Designing a minibinder against an archaeal Holliday junction resolvase

A phenylalanine juts from a beta strand of this archaeal Holliday junction resolvase, an enzyme that cuts four-way DNA junctions. Its ring belongs to a largely hydrophobic patch, which a 71-residue minibinder covers with its first two helices.

The target sequence is MGKLKRGIAEEYLYKNKLQKSGNFVFRVAGSLSPADLIVVTKDKVKFIQVKYTKKKCYYFSRFDIEEWKNLKKLKEWNPNIEIEFVIIFKRGMGKKPRIVILRPSVDELPKKVEIPKD

The starting binder sequence is SVAEFFRALREAYERNKDTITLKQLALALYAYMMIARLSLEELIREARENGRREGFDPRLVEEIIEAVRRI

Structure prediction before any mutation:
Amino acid sequence: MGKLKRGIAEEYLYKNKLQKSGNFVFRVAGSLSPADLIVVTKDKVKFIQVKYTKKKCYYFSRFDIEEWKNLKKLKEWNPNIEIEFVIIFKRGMGKKPRIVILRPSVDELPKKVEIPKD
Amino acid sequence: SVAEFFRALREAYERNKDTITLKQLALALYAYMMIARLSLEELIREARENGRREGFDPRLVEEIIEAVRRI
């Protein structure tokens, strides 16, 4: 049985938002990729992992930490590569999700991130 | 899959013929190579085969490949 990934709808919504900003975005399904989304901007490639939770706090697992380390290796290889972790907090039916983005300036993932407040 | 990637690439190219650059197309292939863990030789073979299947101009495909080599 293959890996079941929660938050696929939210991932598609985020993909669509990025495309509206003039980027070329590819969604990569399955086990082939260390990244869920590949974004081609004017002169860079972003590898984005999308995380999803219904809770008010997202705790980073050892798997998440290893994924971050692997993505950072890709950025070290080529300056045209950027990485991001995107944590999508689902708030319930009819409510807009809240999003936290972690970028390459973060050397280590924190233990957790909390849902952003207004 | 490889077929889905190249279909998406062709669609992006067609949507954006006026603005998409050769560098952007090369970056997309480059990203695919890294994700699929292909060698450059494997990427070139895949680009030629799937570019033809998806209707890319073979001359454009060769230009994109050359641009990948410069990355």

All structures and outcomes here are computed rather than measured, with each mutation's effect inferred from how a predicted interface scores.

At the start, binder Ala8, Leu9 and Ala28 gather around that ring, target Phe26. Binder Asn16, Ile20 and Gln24 meet target Phe24, and the later turns of helix 2 reach target Ile38, Phe47 and Trp77. Each variant is made from the best design so far, called the baseline, and compared with it.

Problem: What does Q24E, in helix 2, do?

Solution: Computed binding goes down, and the mutation is dropped. Binder Gln24 rests against target Phe24, Val40 and Lys42 and hydrogen-bonds to the backbone of Thr41. The variant has no reliable pose, but glutamate plausibly suffers from being charged and unable to donate a hydrogen bond.

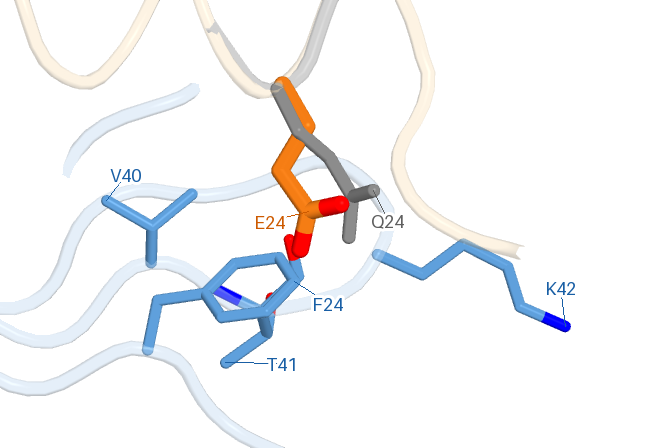
Q24E is laid onto the earlier pose, with the old side chain gray, the new one orange, and target Phe24, Val40, Thr41 and Lys42 blue. Throughout, dashed lines are the polar contacts of just the one model drawn; the text counts only contacts that most of the models share.

Problem: How does A31F, further along helix 2, fare?

Solution: The modelled interaction gets weaker, so alanine stays. Its methyl group sits against target Ile38 and Phe47. A phenyl ring may be too large for that space, though the variant cannot be placed with confidence.

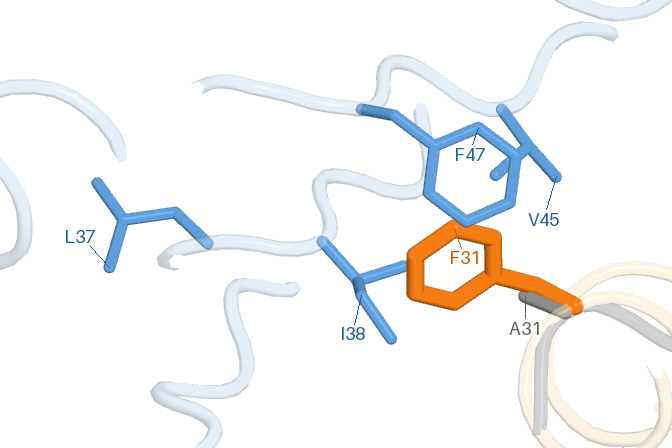
A31F is overlaid on the earlier pose beside target Ile38, Val45 and Phe47.

Problem: What about A31L at the same position?

Solution: It is inferior by the score and is set aside. Alanine's fit against target Ile38 and Phe47 again gives way to an uncertain pose. Leucine is also hydrophobic, so size is the likely difficulty.

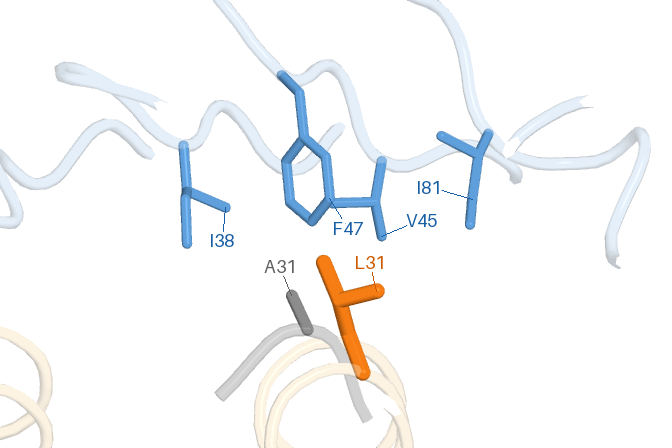
A31L appears with target Ile38, Val45, Phe47 and Ile81.

Problem: What follows from A12V+I35M, in helices 1 and 2?

Solution: Computed binding goes up, and this becomes the baseline. Binder Ala12 has no steady contact, whereas Val12 reaches target Phe24 and Phe26. Binder Met35 keeps isoleucine's contacts with target Ser33 and Ile38 and trades Phe47 for Val28. Binder Leu27 and Ala31 gain target Val40 and Val45 respectively, while binder Tyr30 leaves target Trp77. Fuller hydrophobic packing may explain the gain, but neither mutation can be credited alone.

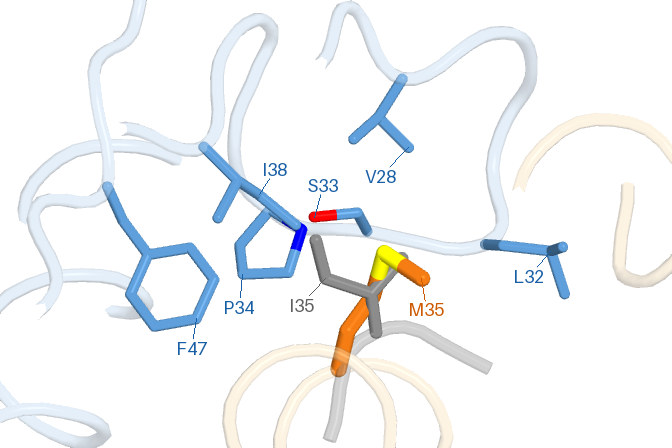
I35M is shown among target Val28, Ser33, Ile38 and Phe47.

Problem: How does the design respond to F5K+A31G, also in helices 1 and 2?

Solution: The modelled interaction gets much weaker, and the baseline stands. There, binder Phe5 touches target Phe26, and binder Ala31 fits against target Ile38, Val45 and Phe47. The variant yields no trustworthy pose. Lysine replaces a ring with a charge, and glycine removes a methyl group and tends to loosen helices, so either could be responsible.

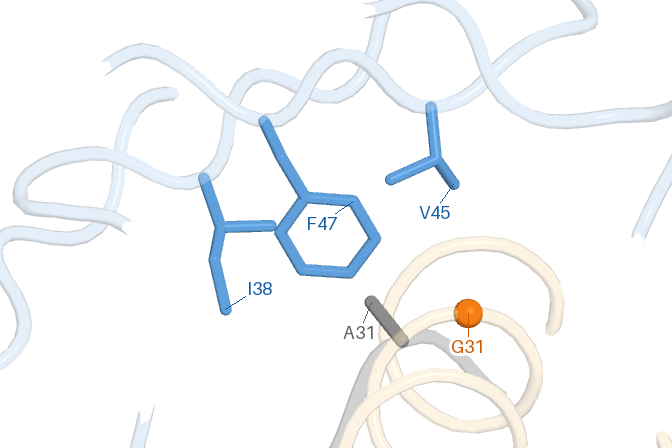
A31G is superimposed on the earlier pose near target Ile38, Val45 and Phe47.

Problem: What happens when Q24I makes this helix 2 position hydrophobic?

Solution: Computed binding goes down, so glutamine remains. The new pose is uncertain, but an isoleucine side chain cannot reproduce the hydrogen bond to the backbone of target Thr41. Together with Q24E, this suggests that a neutral amide suits the spot beside target Phe24 and Val40.

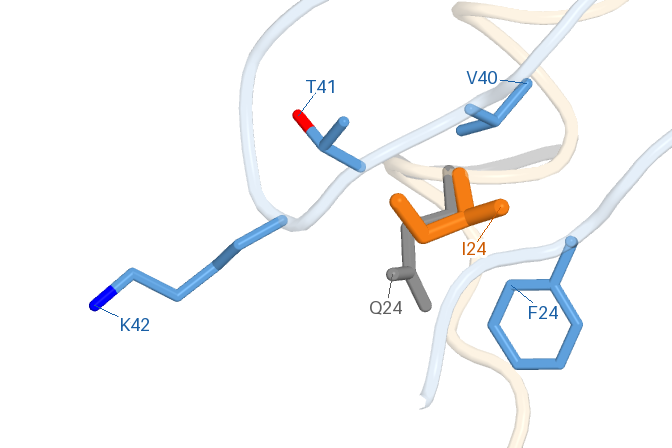
Q24I is laid onto the earlier pose by target Phe24, Val40, Thr41 and Lys42.

Problem: What comes of I20M+Y30W, in the first loop and helix 2?

Solution: The variant is superior by the score, and both mutations carry forward. Binder Met20 touches target Phe24, as isoleucine does. Binder Tyr30 hydrogen-bonds to target Asn78, whereas Trp30 lies against Val45, Asn78 and Ile81, and binder Met34 gives up target Ile81. The broad indole may be worth more than the lost bond, although it is not tested alone.

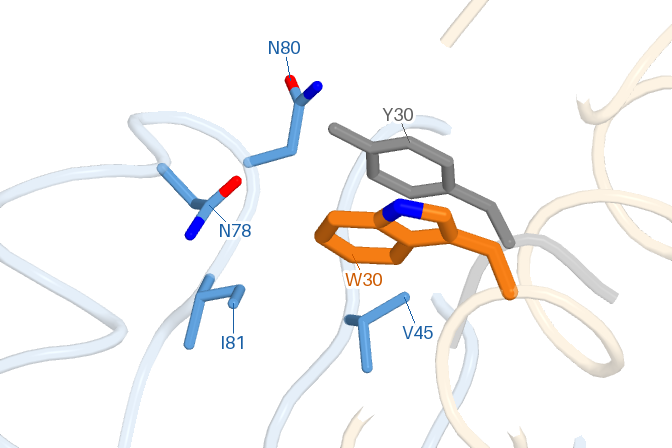
Y30W is shown with target Val45, Asn78, Asn80 and Ile81.

Problem: Where does R15K+Q24T, in helices 1 and 2, lead?

Solution: Computed binding goes down sharply, and neither mutation is kept. No dependable pose emerges. Binder Arg15 has no steady contact to lose, so suspicion falls on Thr24, which may be too short to reach the backbone of target Thr41. The pairing leaves that unproven.

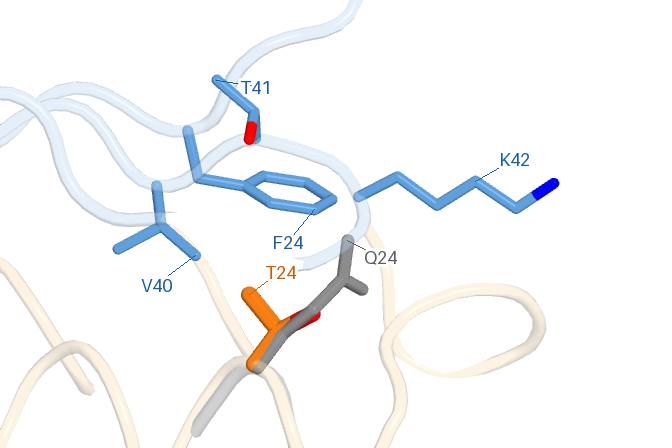
Q24T is overlaid on the earlier pose with target Phe24, Val40, Thr41 and Lys42.

Problem: What is the effect of R37Y, in the loop after helix 2?

Solution: The modelled interaction gets stronger, and Tyr37 joins the baseline. Arginine makes no lasting contact here, while tyrosine settles on target Pro34. Aromatic rings pack well against proline, which probably accounts for the gain.

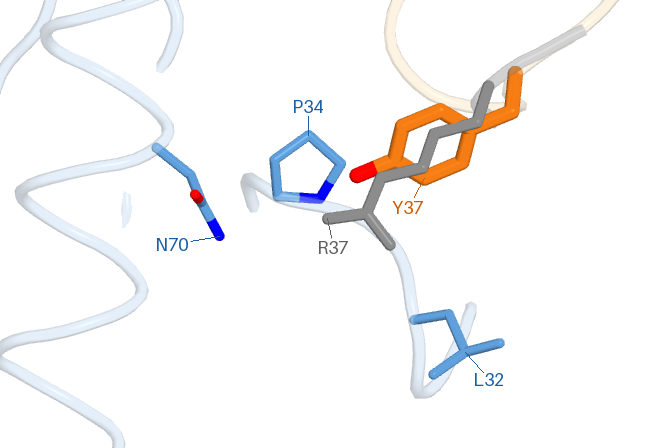
R37Y appears beside target Leu32, Pro34 and Asn70.

Problem: How does F5M+V12L, both in helix 1, compare?

Solution: It is far inferior by the score and is discarded. Binder Leu12 still touches target Phe24 and Phe26, but binder Met5 lacks phenylalanine's contact with Phe26. Binder Leu9 also leaves that ring, and binder Tyr37 leaves target Pro34, although binder Met34 gains target Leu74 and Trp77. Either mutation may disturb the packing around Phe26.

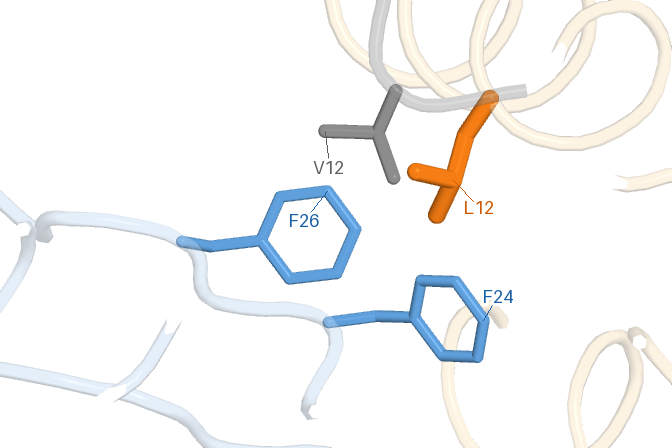
V12L is shown against target Phe24 and Phe26.

Problem: What does A8D+K23R+M34L, spanning helices 1 and 2, bring?

Solution: Computed binding goes up, and all three are adopted. Binder Asp8, like alanine, only grazes target Phe26. Binder Arg23 exchanges lysine's contact with target Asp43 for a hydrogen bond to Asn80. Binder Leu34 sits against target Phe47 and Trp77, where methionine makes only glancing contacts. Binder Trp30 also gains target Trp77, and binder Tyr37 meets target Leu32 and hydrogen-bonds to its backbone. The fit looks closer, but the credit cannot be divided.

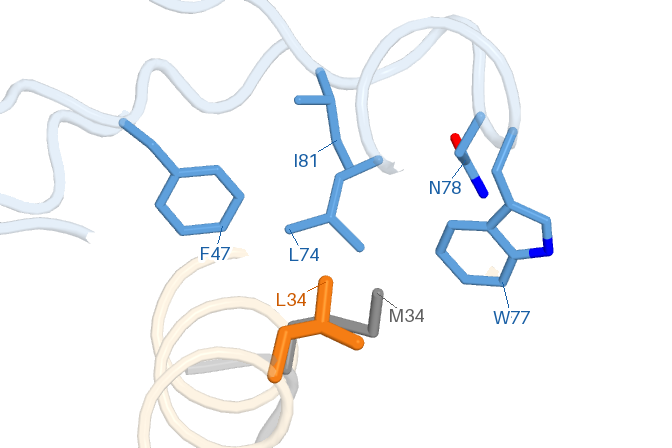
M34L is drawn among target Phe47, Leu74, Trp77, Asn78 and Ile81.

Problem: What results from E4A+A28I+A31V, the first in helix 1 and the others in helix 2?

Solution: The modelled interaction gets much weaker, leaving the baseline unchanged. Binder Ala4 loses glutamate's faint contact with target Ala29. Binder Ile28 adds target Val40 to Phe26, while binder Val31 loses target Phe47. Binder Phe5, Leu9 and Val12 all come off target Phe26, suggesting that extra bulk on helix 2 displaces helix 1.

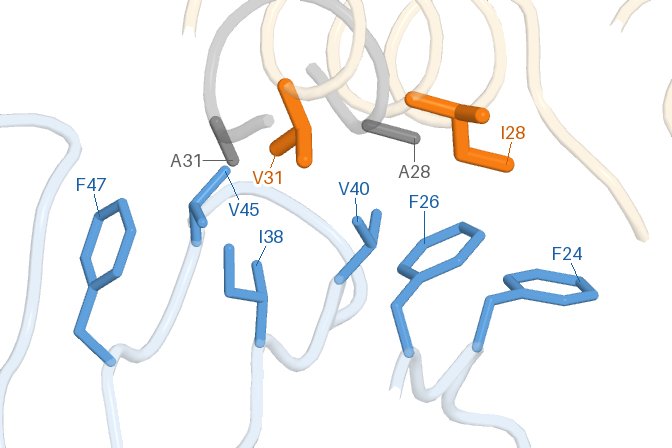
A28I and A31V appear with target Phe26, Ile38, Val40, Val45 and Phe47.

Problem: How does A28F+Y37H, in helix 2 and the following loop, turn out?

Solution: Computed binding goes down steeply, and the pair is dropped. Binder Phe28 reaches target Phe24 and Val40 as well as Phe26, but binder His37 keeps none of tyrosine's hold on target Leu32 and Pro34. Crowding, the lost loop contacts or both could be the cause.

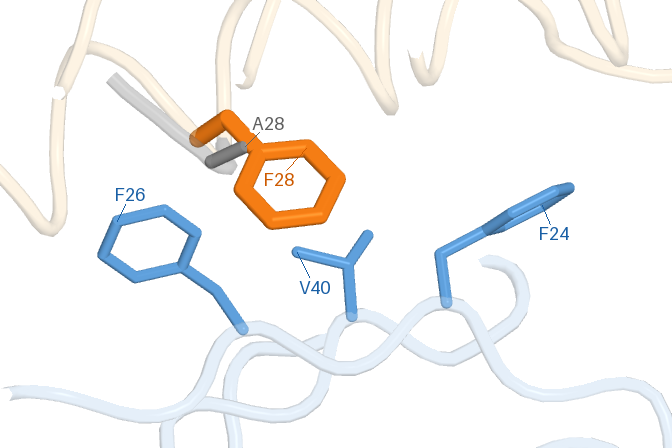
A28F is shown with target Phe24, Phe26 and Val40.

Problem: What does A28L do alone?

Solution: By the score it is far inferior, so alanine stays. Binder Leu28 adds target Val40 to Phe26, yet binder Trp30 and Leu34 lose target Trp77, and binder Tyr37 loses its bond to target Leu32. A larger side chain here seems to wedge the helix out of position, a reading that also fits the isoleucine and phenylalanine variants.

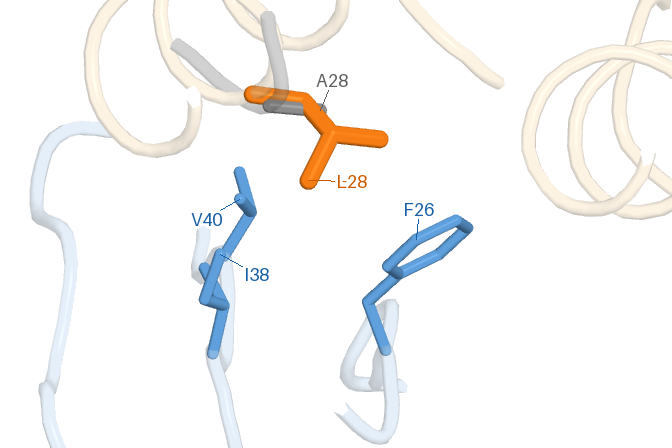
A28L sits beside target Phe26, Ile38 and Val40.

Problem: What happens with F5N in helix 1?

Solution: Computed binding is about the same, and the baseline keeps Phe5. Asparagine exchanges packing against target Phe26 for a hydrogen bond to the backbone of Ala29. Binder Tyr32 picks up target Phe26 and bonds to the backbone of Arg27. These gains may offset the losses, which include the bond from binder Arg23 to target Asn80.

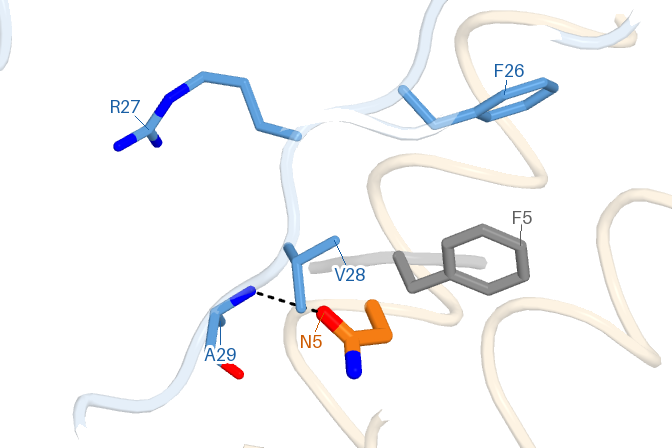
F5N is drawn with target Phe26, Arg27, Val28 and Ala29.

Problem: How does R23Q+Y37N, at opposite ends of helix 2, fare?

Solution: The modelled interaction gets weaker, and neither mutation is retained. Binder Gln23 lacks the bond to target Asn80, binder Asn37 lacks the contacts with target Leu32 and Pro34, and binder Trp30 and Leu34 slip off target Trp77. This fits a need for tyrosine's ring in the loop, without isolating it.

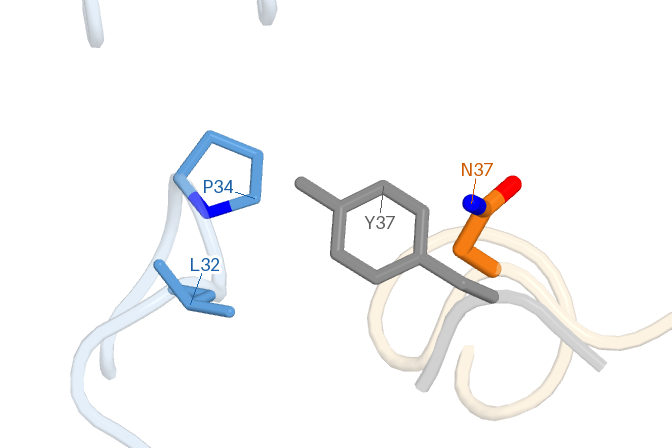
Y37N appears next to target Leu32 and Pro34.

Problem: What does M35F do, late in helix 2?

Solution: Computed binding goes down a long way, so methionine remains. Binder Phe35 keeps target Val28, Pro34, Ala35, Ile38 and Phe47 and adds Ser33. However, binder Arg23, Leu27 and Trp30 lose target Asn80, Val40 and Trp77 respectively. The rigid ring may shift the helix where flexible methionine adapts to the pocket.

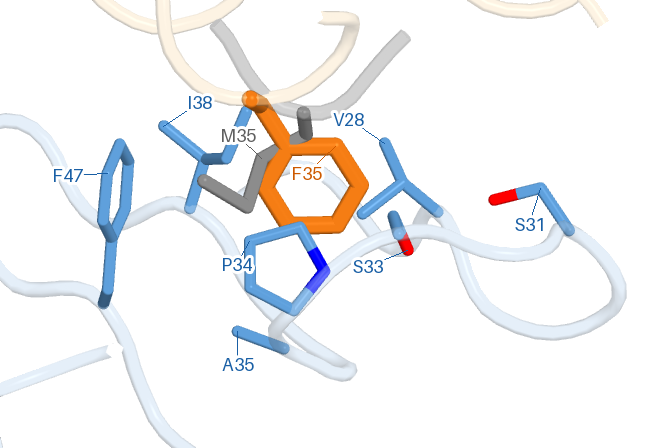
M35F is shown amid target Val28, Ser33, Pro34, Ala35, Ile38 and Phe47.

Problem: What follows from L9F+I71E, in helix 1 and at the C terminus?

Solution: The variant is roughly level by the score and is not adopted. Binder Phe9 meets target Phe26 as leucine does, and binder Glu71 gives up only a light brush with target Asn78 and Asn80. New hydrogen bonds from binder Ser1 and Asp8 to the target backbone may balance contacts lost by binder Val12, Arg23 and Trp30.

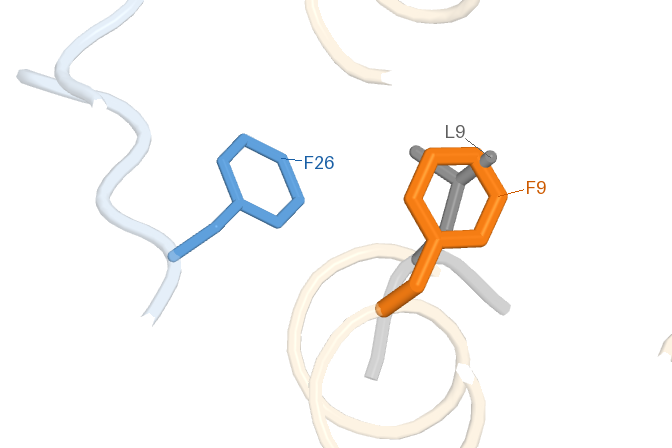
L9F is drawn against target Phe26.

The best design overall carries A8D+A12V+I20M+K23R+Y30W+M34L+I35M+R37Y. Its modelled interaction is much stronger than that of the starting binder, and its interface is predicted with confidence.

Its sequence is SVAEFFRDLREVYERNKDTMTLRQLALALWAYMLMAYLSLEELIREARENGRREGFDPRLVEEIIEAVRRI

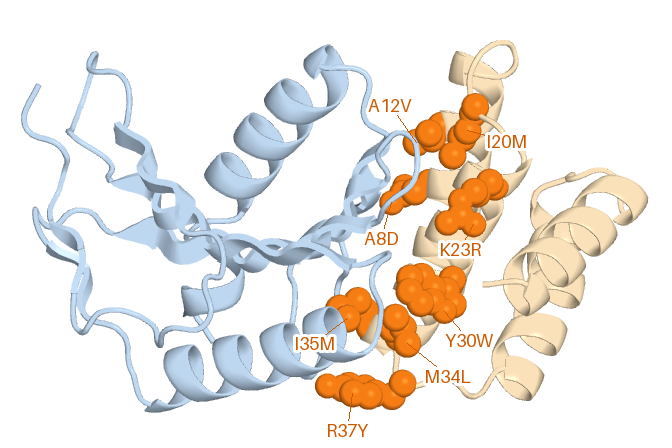
The whole final complex shows the target in pale blue and the binder in pale orange, with side chains that differ from the start as orange spheres.

The predictions favor a binder that covers target Phe24 and Phe26 with hydrophobic side chains, here Phe5, Leu9, Val12 and Met20, with some freedom for asparagine at position 5 or phenylalanine at 9. On helix 2 they favor Gln24 for its hydrogen bond to the backbone of target Thr41, and alanine at positions 28 and 31, where the helix lies close to the target's strands. Larger residues suit the flanks: binder Trp30 and Leu34 by target Trp77, flexible binder Met35 by target Ile38 and Phe47, and binder Tyr37 on target Leu32 and Pro34. Of the adopted mutations, only R37Y is shown to help alone.

The predictions argue against replacing binder Gln24 or Tyr37, enlarging Ala28 or Ala31, or putting phenylalanine at position 35. Added bulk can win a local contact while costing others across the interface.